# Fitting a nanobody to an acyl carrier protein

How does a binder cover a greasy patch that is surrounded by charge? This site on a bacterial acyl carrier protein set a helical surface of leucine, valine and alanine among glutamates and aspartates. Burying nonpolar side chains is generally favorable, but stripping water from a carboxylate is costly unless a partner replaces it.

No assay was performed; all structures and effects on binding were predicted by a model.

Target sequence: MSTSDTVRSILVSKVYVEVPINEMDDDAGLRDDFGVDSLGFVELRAQLEDTFGIEIEDDDFNADNFSTIANIVGYVDRVKNGDAVGAPSTAQNT

Starting nanobody: QVKLEESGGGLVQAGGSLRLSCAASERLSYPYFEAWFRQAPGAEREFVAVISWEGSRIYYADSVKGRFTISRDNAKVTVYLQMNNLKREDTAVYFCAVRARYEDGMGRYSETYWGQGTQVTVSS

Computed backbone of the complex, before any changes:
Amino acid sequence: MSTSDTVRSILVSKVYVEVPINEMDDDAGLRDDFGVDSLGFVELRAQLEDTFGIEIEDDDFNADNFSTIANIVGYVDRVKNGDAVGAPSTAQNT
Amino acid sequence: QVKLEESGGGLVQAGGSLRLSCAASERLSYPYFEAWFRQAPGAEREFVAVISWEGSRIYYADSVKGRFTISRDNAKVTVYLQMNNLKREDTAVYFCAVRARYEDGMGRYSETYWGQGTQVTVSS
């Protein structure tokens, strides 16, 4: 129901993160703690767009916005509310 | 399991074009993404382009936008990377990758498969 609950559901059911939903710390790293690789992040981007009906710009697809569940939720909520997200982008590592 | 075979690399002058191909050994029954990555000598492997299973989702690295085009042959398990207006900084080994998801007796899991790579060398 919440953005956070929906993001966690996507990670488990679409990205196939093996950490149980109730053990997903909001501040844990998707790459280092949940094992999401570069293509897993691409899957996540696509699922967020489909689920929330948003378009994620290439400049926004970066570590500042995608490194943790908290960052993703904050980004999605800003975009859903029509806020501009103009933070400098950092390229995702391999 | 899945084997990926890249082809189409070679030596080309700056400003030239190459078309890379990636063929999979079998048709995947699960939704998947197919991507190109590259690795220059002494550098980490970097993302180049990706296309979704149905072809509706395509993303490019900023460094290649407008010059490279990823595409899929729907009748074959083959993905292409058309590289135009090549620059010296495009010199790298190019790798095809596929992320597949599985649900079987081992549970739910995902695997990323990589090809062996094909060398692209851009000369001045």
């Amino acid at each position: 129901m919440s953005t956070s609950d929906t993001v966690r559901s996507i990670l488990v059911s679409k990205v196939y993160v093996e950490v149980p939903i109730n053990e997903m710390d909001d501040d844990a790293g998707l790459r280092d703690d949940f094992g999401v690789d570069s293509l897993g992040f691409v899957e996540l981007r696509a699922q967020l767009e489909d689920t929330f009906g948003i378009e994620i710009e290439d400049d926004d697809f970066n570590a500042d916005n995608f490194s943790t569940i908290a960052n993703i939720v904050g980004y999605v909520d800003r975009v859903k509310n029509g806020d501009a997200v103009g933070a400098p982008s950092t390229a995702q590592n391999t | 399991q899945v084997k990926l075979e890249e082809s189409g690399g070679g030596l080309v002058q700056a400003g030239g074009s190459l078309r890379l191909s990636c063929a999979a050994s079998e048709r995947l029954s699960y939704p998947y993404f197919e991507a190109w990555f590259r690795q220059a000598p002494g550098a980490e492997r970097e993302f180049v382009a990706v296309i979704s299973w149905e072809g509706s989702r395509i993303y490019y690295a900023d460094s290649v936008k407008g010059r490279f085009t990823i595409s899929r042959d729907n009748a074959k398990v083959t993905v292409y990377l058309q590289m135009n207006n090549l620059k010296r900084e495009d010199t790298a080994v190019y790798f095809c990758a596929v992320r597949a998801r599985y649900e079987d007796g081992m549970g739910r899991y995902s695997e990323t498969y990589w090809g062996q790579g094909t060398q692209v060398t851009v000369s001045s």

Numbering runs sequentially along each chain, not by an antibody scheme. Residues belong to the binder unless assigned to the target. Each round altered the current lead, the best design up to that point, and was judged against it.

## 1. Arg99 and Arg101

With tyrosine in place of Arg99 and isoleucine in place of Arg101, the modelled complex seemed far more loosely bound. These CDR3 arginines had hydrogen-bonded to the backbone of target Val15 and Lys14, respectively. Isoleucine's side chain cannot donate such a bond, and tyrosine has a different reach, but the variant could not be placed reliably, so its contacts were unknown.

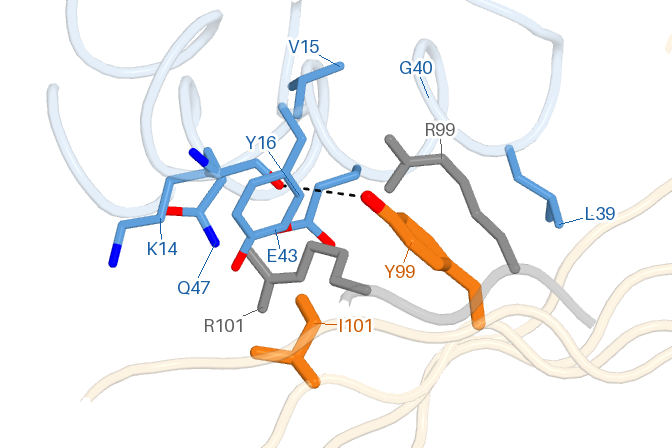
Tyrosine in place of Arg99 and isoleucine in place of Arg101 near target Lys14, Val15 and Tyr16, with old side chains gray, new ones orange and target residues blue. Only one of the repeated predictions is pictured each time, with dashes for its possible hydrogen bonds; only those that persist from model to model count as bonds in the text.

## 2. Gly55

Asparagine in place of Gly55, compared with the current lead, was predicted to reduce affinity. This CDR2 glycine had made no lasting contact with the target, and the variant's position was uncertain. The contacts offered no explanation.

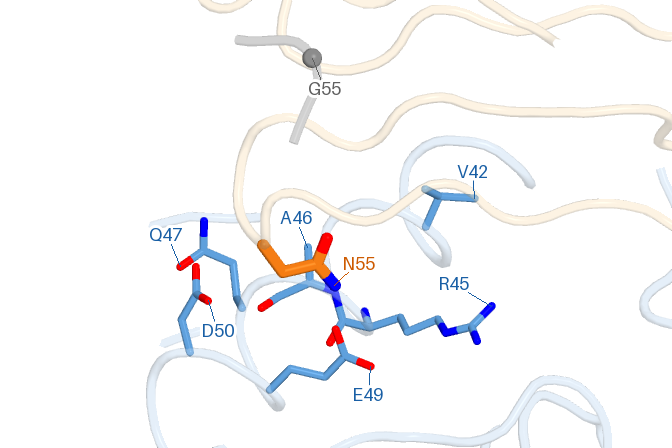
Asparagine in place of Gly55, laid onto the earlier design's pose, with target Ala46, Glu49 and Asp50.

## 3. Ala35 and Arg99

The mutant with leucine in place of Ala35 and valine in place of Arg99 was predicted to be strongly affinity-reducing. Ala35 had rested against target Leu39, and Arg99 against target Leu39 and Gly40. Leucine may have crowded that spot, while valine could not supply arginine's hydrogen bond. No dependable binding geometry emerged to test either idea.

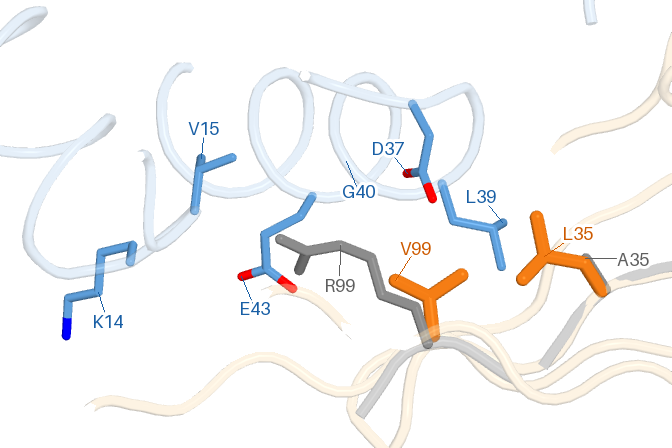
Leucine in place of Ala35 and valine in place of Arg99, laid onto the earlier pose, with target Val15, Leu39 and Gly40.

## 4. Ala97

As long as isoleucine stood in place of Ala97, the binder was expected to underperform the current lead. The alanine, at the base of CDR3, had only grazed target Leu39. Perhaps there was too little room for a branched side chain, though the variant's placement was too doubtful to tell.

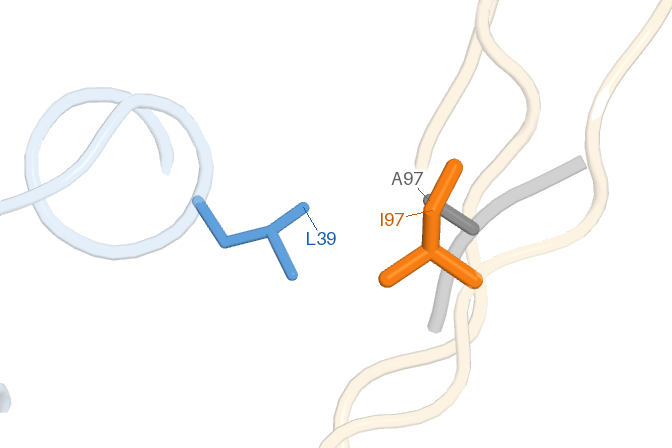
Isoleucine in place of Ala97, with target Leu39.

## 5. Val50 and Arg99

With isoleucine in place of Val50 and tyrosine in place of Arg99, the binder appeared in the model to fall far short of the current lead. Val50 had lain against target Val42, and again no trustworthy arrangement was found. Sharing Tyr99 with round 1 cast suspicion on that substitution without isolating it. The starting design remained the lead.

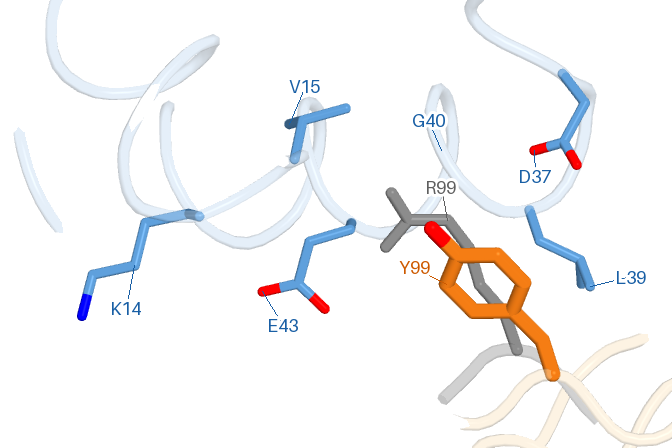
Tyrosine in place of Arg99, with target Val15, Leu39 and Glu43.

## 6. Tyr32 and Ser110

With arginine in place of Tyr32 and alanine in place of Ser110, the modelled complex seemed far more tightly bound. Tyr32, in CDR1, had not engaged the target consistently, whereas Arg32 formed a salt bridge with target Glu43. Arg99 now paired with that glutamate too, although Arg57 stopped resting against target Glu49. Position 110 brushed target Val15 and Tyr16 both before and after.

Better compensation of the glutamate's charge was the likelier explanation, but the substitutions were not tested separately. Both were carried forward in the new lead.

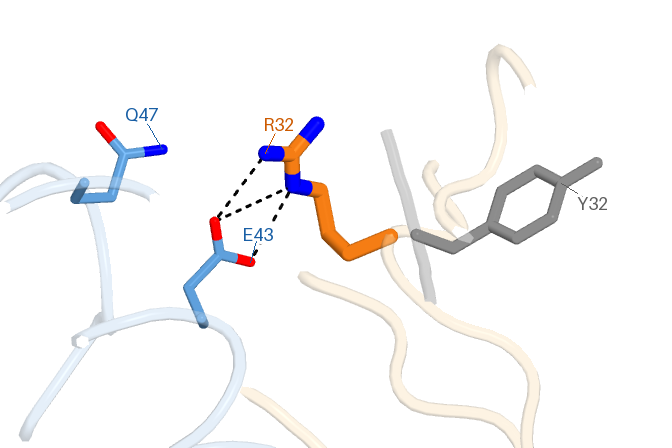
Arginine in place of Tyr32, with target Glu43 and Gln47.

## 7. Ser52

Phenylalanine in place of Ser52, compared with the current lead, was predicted to enhance affinity. The small CDR2 serine had had no regular partner, but the ring reached target Val42 and Ala46, plausibly burying more nonpolar surface.

The neighbors adjusted as well. Phe33 gained target Leu39, and framework Phe47 gained target Val42 and Phe61. Meanwhile Ala35, Tyr59 and Arg99 lost touch with target Leu39, Val42 and Gly40, respectively. This design became the current lead.

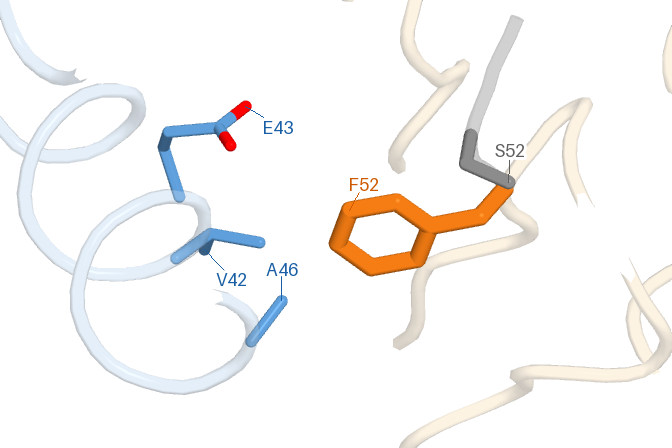
Phenylalanine in place of Ser52, with target Val42, Glu43 and Ala46.

## 8. Phe33

The mutant with leucine in place of Phe33 was predicted to be affinity-reducing. Leucine met the same target residues as the ring had: Leu39, Val42 and Glu43. Elsewhere, Phe47 left target Phe61, and Arg99 lost its bond to the backbone of target Lys14 while gaining a salt bridge to target Asp37. The smaller side chain may have filled the space less well despite keeping its neighbors.

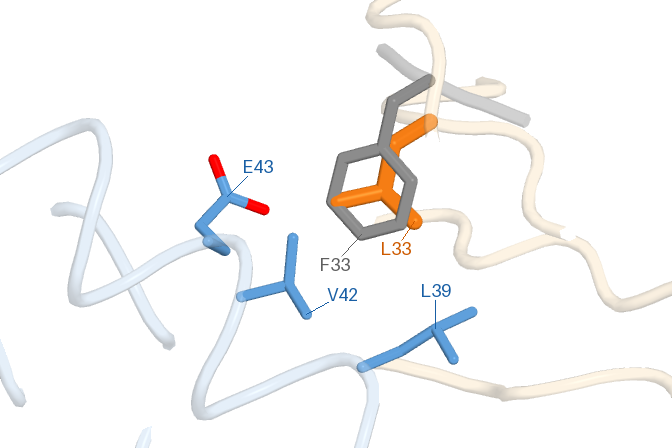
Leucine in place of Phe33, with target Leu39, Val42 and Glu43.

## 9. Gly55 and Thr112

As long as asparagine in place of Gly55 and serine in place of Thr112 were both included, the binder was expected to track the current lead closely. Position 55 stayed out of the interface. Serine kept threonine's contact with target Leu39 and added a hydrogen bond to target Asp37, while Trp114 reached target Ser38.

Asn55 had fared worse in round 2, so either the newer background tolerated it or Ser112 offset it. Neither substitution was kept.

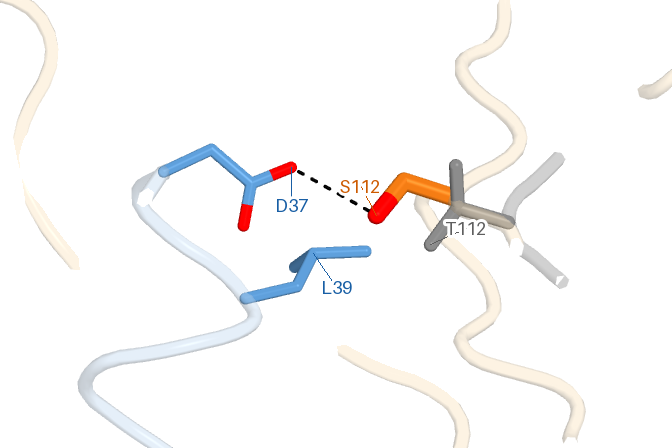
Serine in place of Thr112, with target Asp37 and Leu39.

## 10. Arg32 and Tyr59

With proline in place of Arg32 and glycine in place of Tyr59, the binder appeared in the model to underperform the current lead badly. The salt bridge from position 32 to target Glu43 vanished. Tyr59, in CDR2, had stretched across target Arg45, Ala46 and Glu49 and hydrogen-bonded to that glutamate; glycine replaced none of this. Either loss could have contributed.

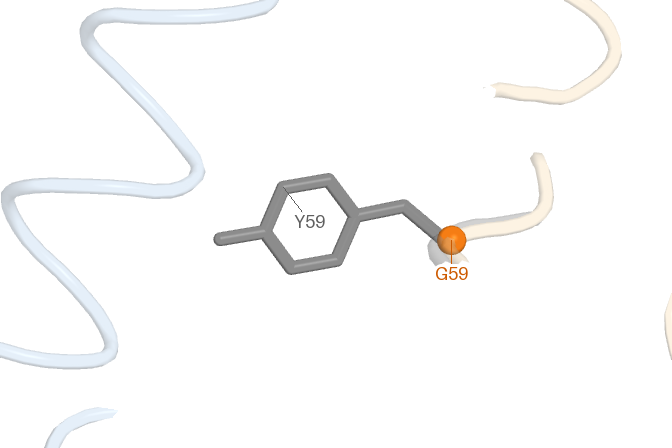
Glycine in place of Tyr59, with the old binder laid onto the new pose and no target residue near enough to draw.

## 11. Arg108

With proline in place of Arg108, the modelled complex seemed just as tightly bound. Proline leaned on target Tyr16 as arginine had, suggesting that this CDR3 contact needed no positive charge. The lead was unchanged.

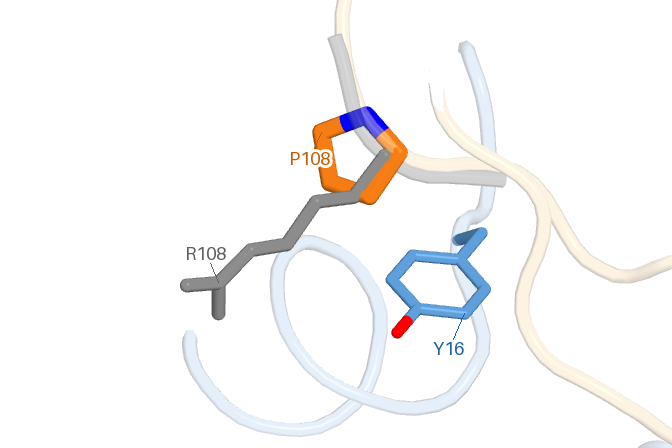
Proline in place of Arg108, with target Tyr16.

## 12. Arg32 and Tyr109

Isoleucine in place of Arg32 with leucine in place of Tyr109 was predicted to reduce affinity greatly relative to the current lead. Ile32 met target Tyr16 instead of pairing with target Glu43. Position 109 remained marginal, skimming target Tyr16 and now Glu18. Phe33 and Phe47 also lost target Val42 and Phe61, respectively. The missing salt bridge was a plausible cause, though not an isolated one.

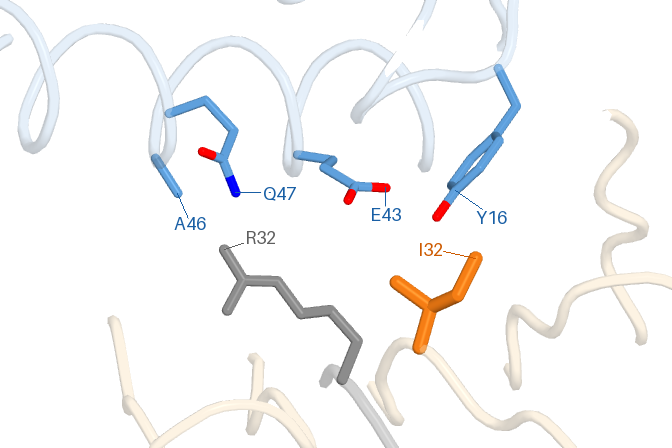
Isoleucine in place of Arg32, with target Tyr16 and Glu43.

## 13. Tyr59 and Arg99

The mutant with leucine in place of both Tyr59 and Arg99 was predicted to be strongly affinity-reducing. In the lead, Arg99 bonded to the backbone of target Lys14 and Val15, lay along target Leu39 and paired with target Glu43. Leu99 merely grazed that glutamate, although Arg101 took over the bond to target Lys14. Leu59 retained only target Arg45. Both leucines lacked the polar tips of the residues they replaced, which probably mattered.

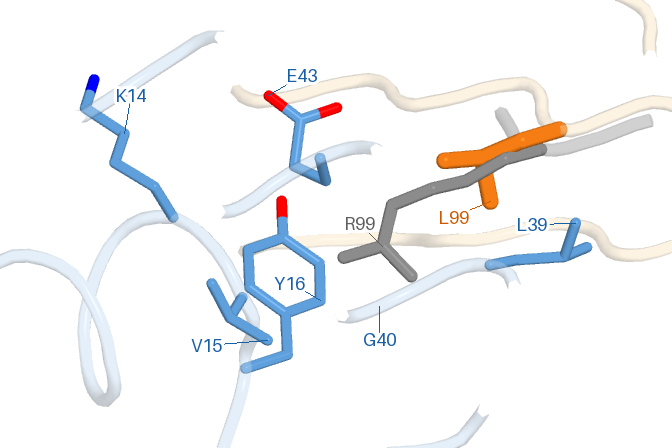
Leucine in place of Arg99, with target Lys14, Val15, Leu39 and Glu43.

## 14. Arg32 and Arg99

As long as leucine stood in place of Arg32 and lysine in place of Arg99, the binder was expected to trail the current lead by a wide margin. Leu32, like Ile32, gave up target Glu43 for target Tyr16. Lys99 kept the salt bridge to target Glu43 and the backbone bond to target Val15, but lost target Lys14 and Leu39. Lysine's compact amino group evidently reproduced only part of arginine's network, though its share of the decline was unknown.

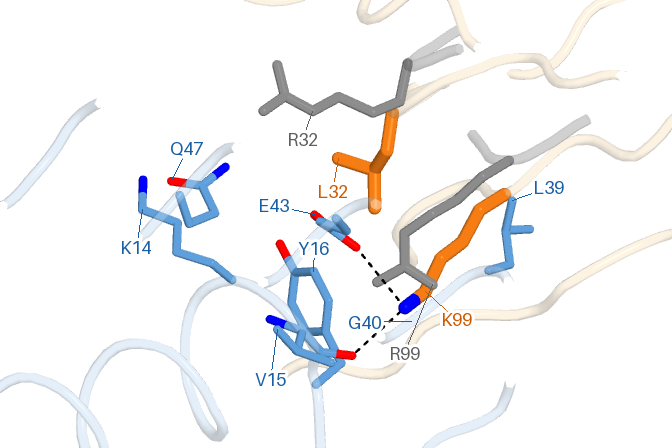
Leucine in place of Arg32 and lysine in place of Arg99, with target Lys14, Val15, Tyr16 and Glu43.

## 15. Met106

With glycine in place of Met106, the binder appeared in the model to match the current lead. Neither residue held any persistent contact with the target, so this CDR3 side chain probably contributed little. The substitution was not adopted.

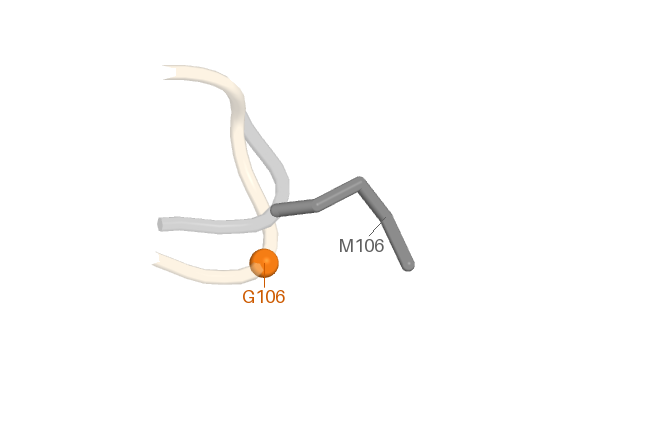
Glycine in place of Met106, with no target residue close enough to draw.

## 16. Arg57 and Arg99

With tyrosine in place of both Arg57 and Arg99, the modelled complex seemed much more loosely bound. Arg57, in CDR2, had formed salt bridges with target Glu49 and Asp50; Tyr57 only brushed the aspartate. Tyr99 lay against target Leu39 and Glu43 but made no backbone bonds. Arg101 stepped in to pair with target Glu43, apparently too little to make up for the neutral rings.

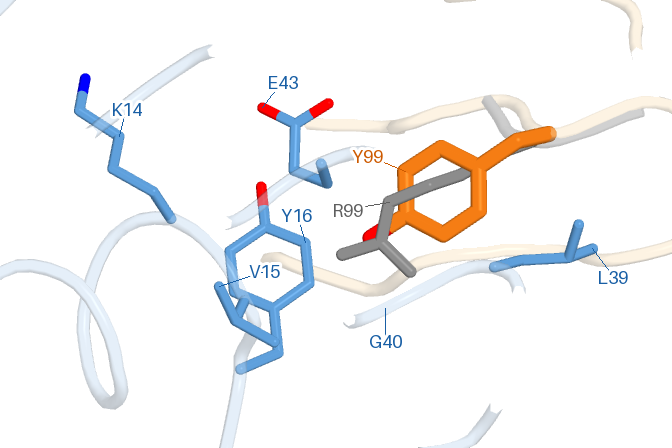
Tyrosine in place of Arg99, with target Lys14, Val15, Leu39 and Glu43.

## 17. Phe52 and Tyr59

Asparagine in place of Phe52 with lysine in place of Tyr59 was predicted to reduce affinity sharply relative to the current lead. Asn52 no longer covered target Val42 and Ala46. Lys59 gained a salt bridge to target Glu49 but sat close to the like charge of target Arg45. The whole binder shifted, and Arg32 lost its bridge to target Glu43. Lost nonpolar cover and repulsion may both have played a part.

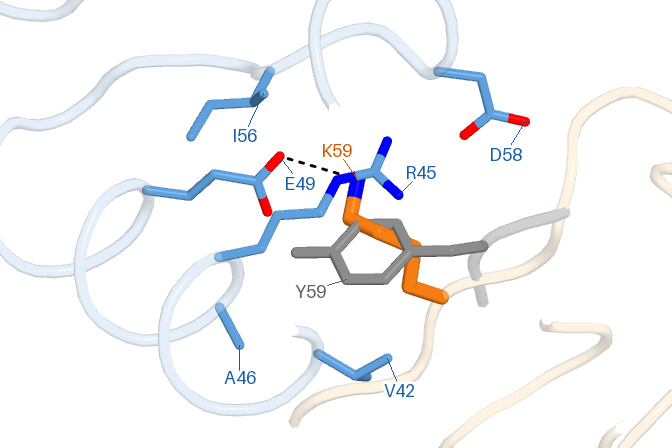
Lysine in place of Tyr59, with target Arg45, Ala46 and Glu49.

## 18. Tyr59

The mutant with only leucine in place of Tyr59 was predicted to be affinity-reducing. Leucine touched target Ala46 but lost target Arg45 and the hydrogen bond to target Glu49. Framework Lys65 also lost its salt bridge to target Asp58. Tyrosine's broad ring and neutral hydroxyl thus seemed to suit this mixed-charge spot. The decline was smaller than in round 13, implying that Leu99 had added a cost of its own there.

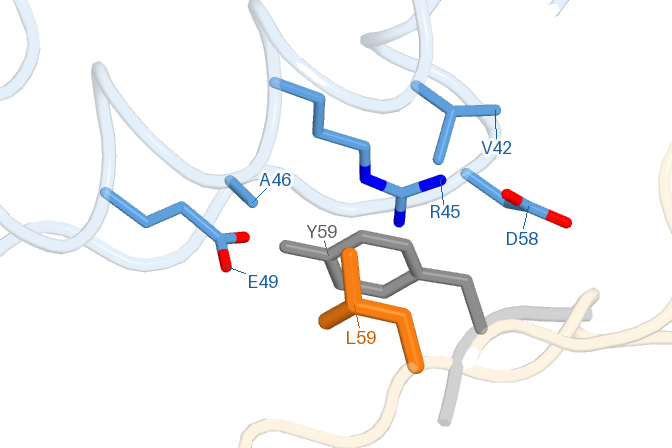
Leucine in place of Tyr59, with target Arg45, Ala46 and Glu49.

## What the target asked of a binder

The best design came from round 7 and carried arginine in place of Tyr32, phenylalanine in place of Ser52 and alanine in place of Ser110. It was predicted to bind far better than the start, with a confidently modelled interface.

Final nanobody: QVKLEESGGGLVQAGGSLRLSCAASERLSYPRFEAWFRQAPGAEREFVAVIFWEGSRIYYADSVKGRFTISRDNAKVTVYLQMNNLKREDTAVYFCAVRARYEDGMGRYAETYWGQGTQVTVSS

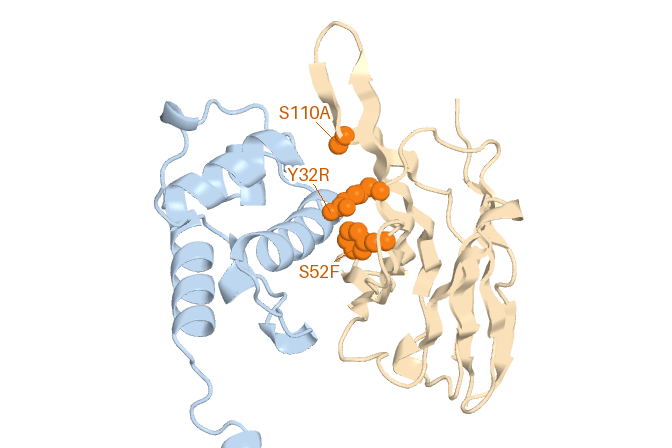
The final complex, with the target pale blue, the binder pale orange and side chains that differ from the start as orange spheres.

Over target Leu39, Val42 and Ala46, the predictions favored aromatic cover. Phenylalanine outperformed leucine at binder position 33 and serine at 52, with Phe37, Phe47 and Val50 completing the surface. Added bulk was not welcome everywhere, since alanine did better than isoleucine at 97.

At the charged rim, they favored arginine at 32 and 99 for target Glu43, with Arg99 also bonding to the backbone of target Lys14 and Val15, and at 57 for target Glu49 and Asp50. All of that evidence came from paired substitutions. Position 59 was best served by tyrosine, spanning target Arg45 to Glu49, while positions 106 and 108 tolerated the changes tried.

The predictions argued against removing the arginines that met target carboxylates, shrinking the rings at 33, 52 and 59, and, more tentatively, placing a positive charge beside target Arg45.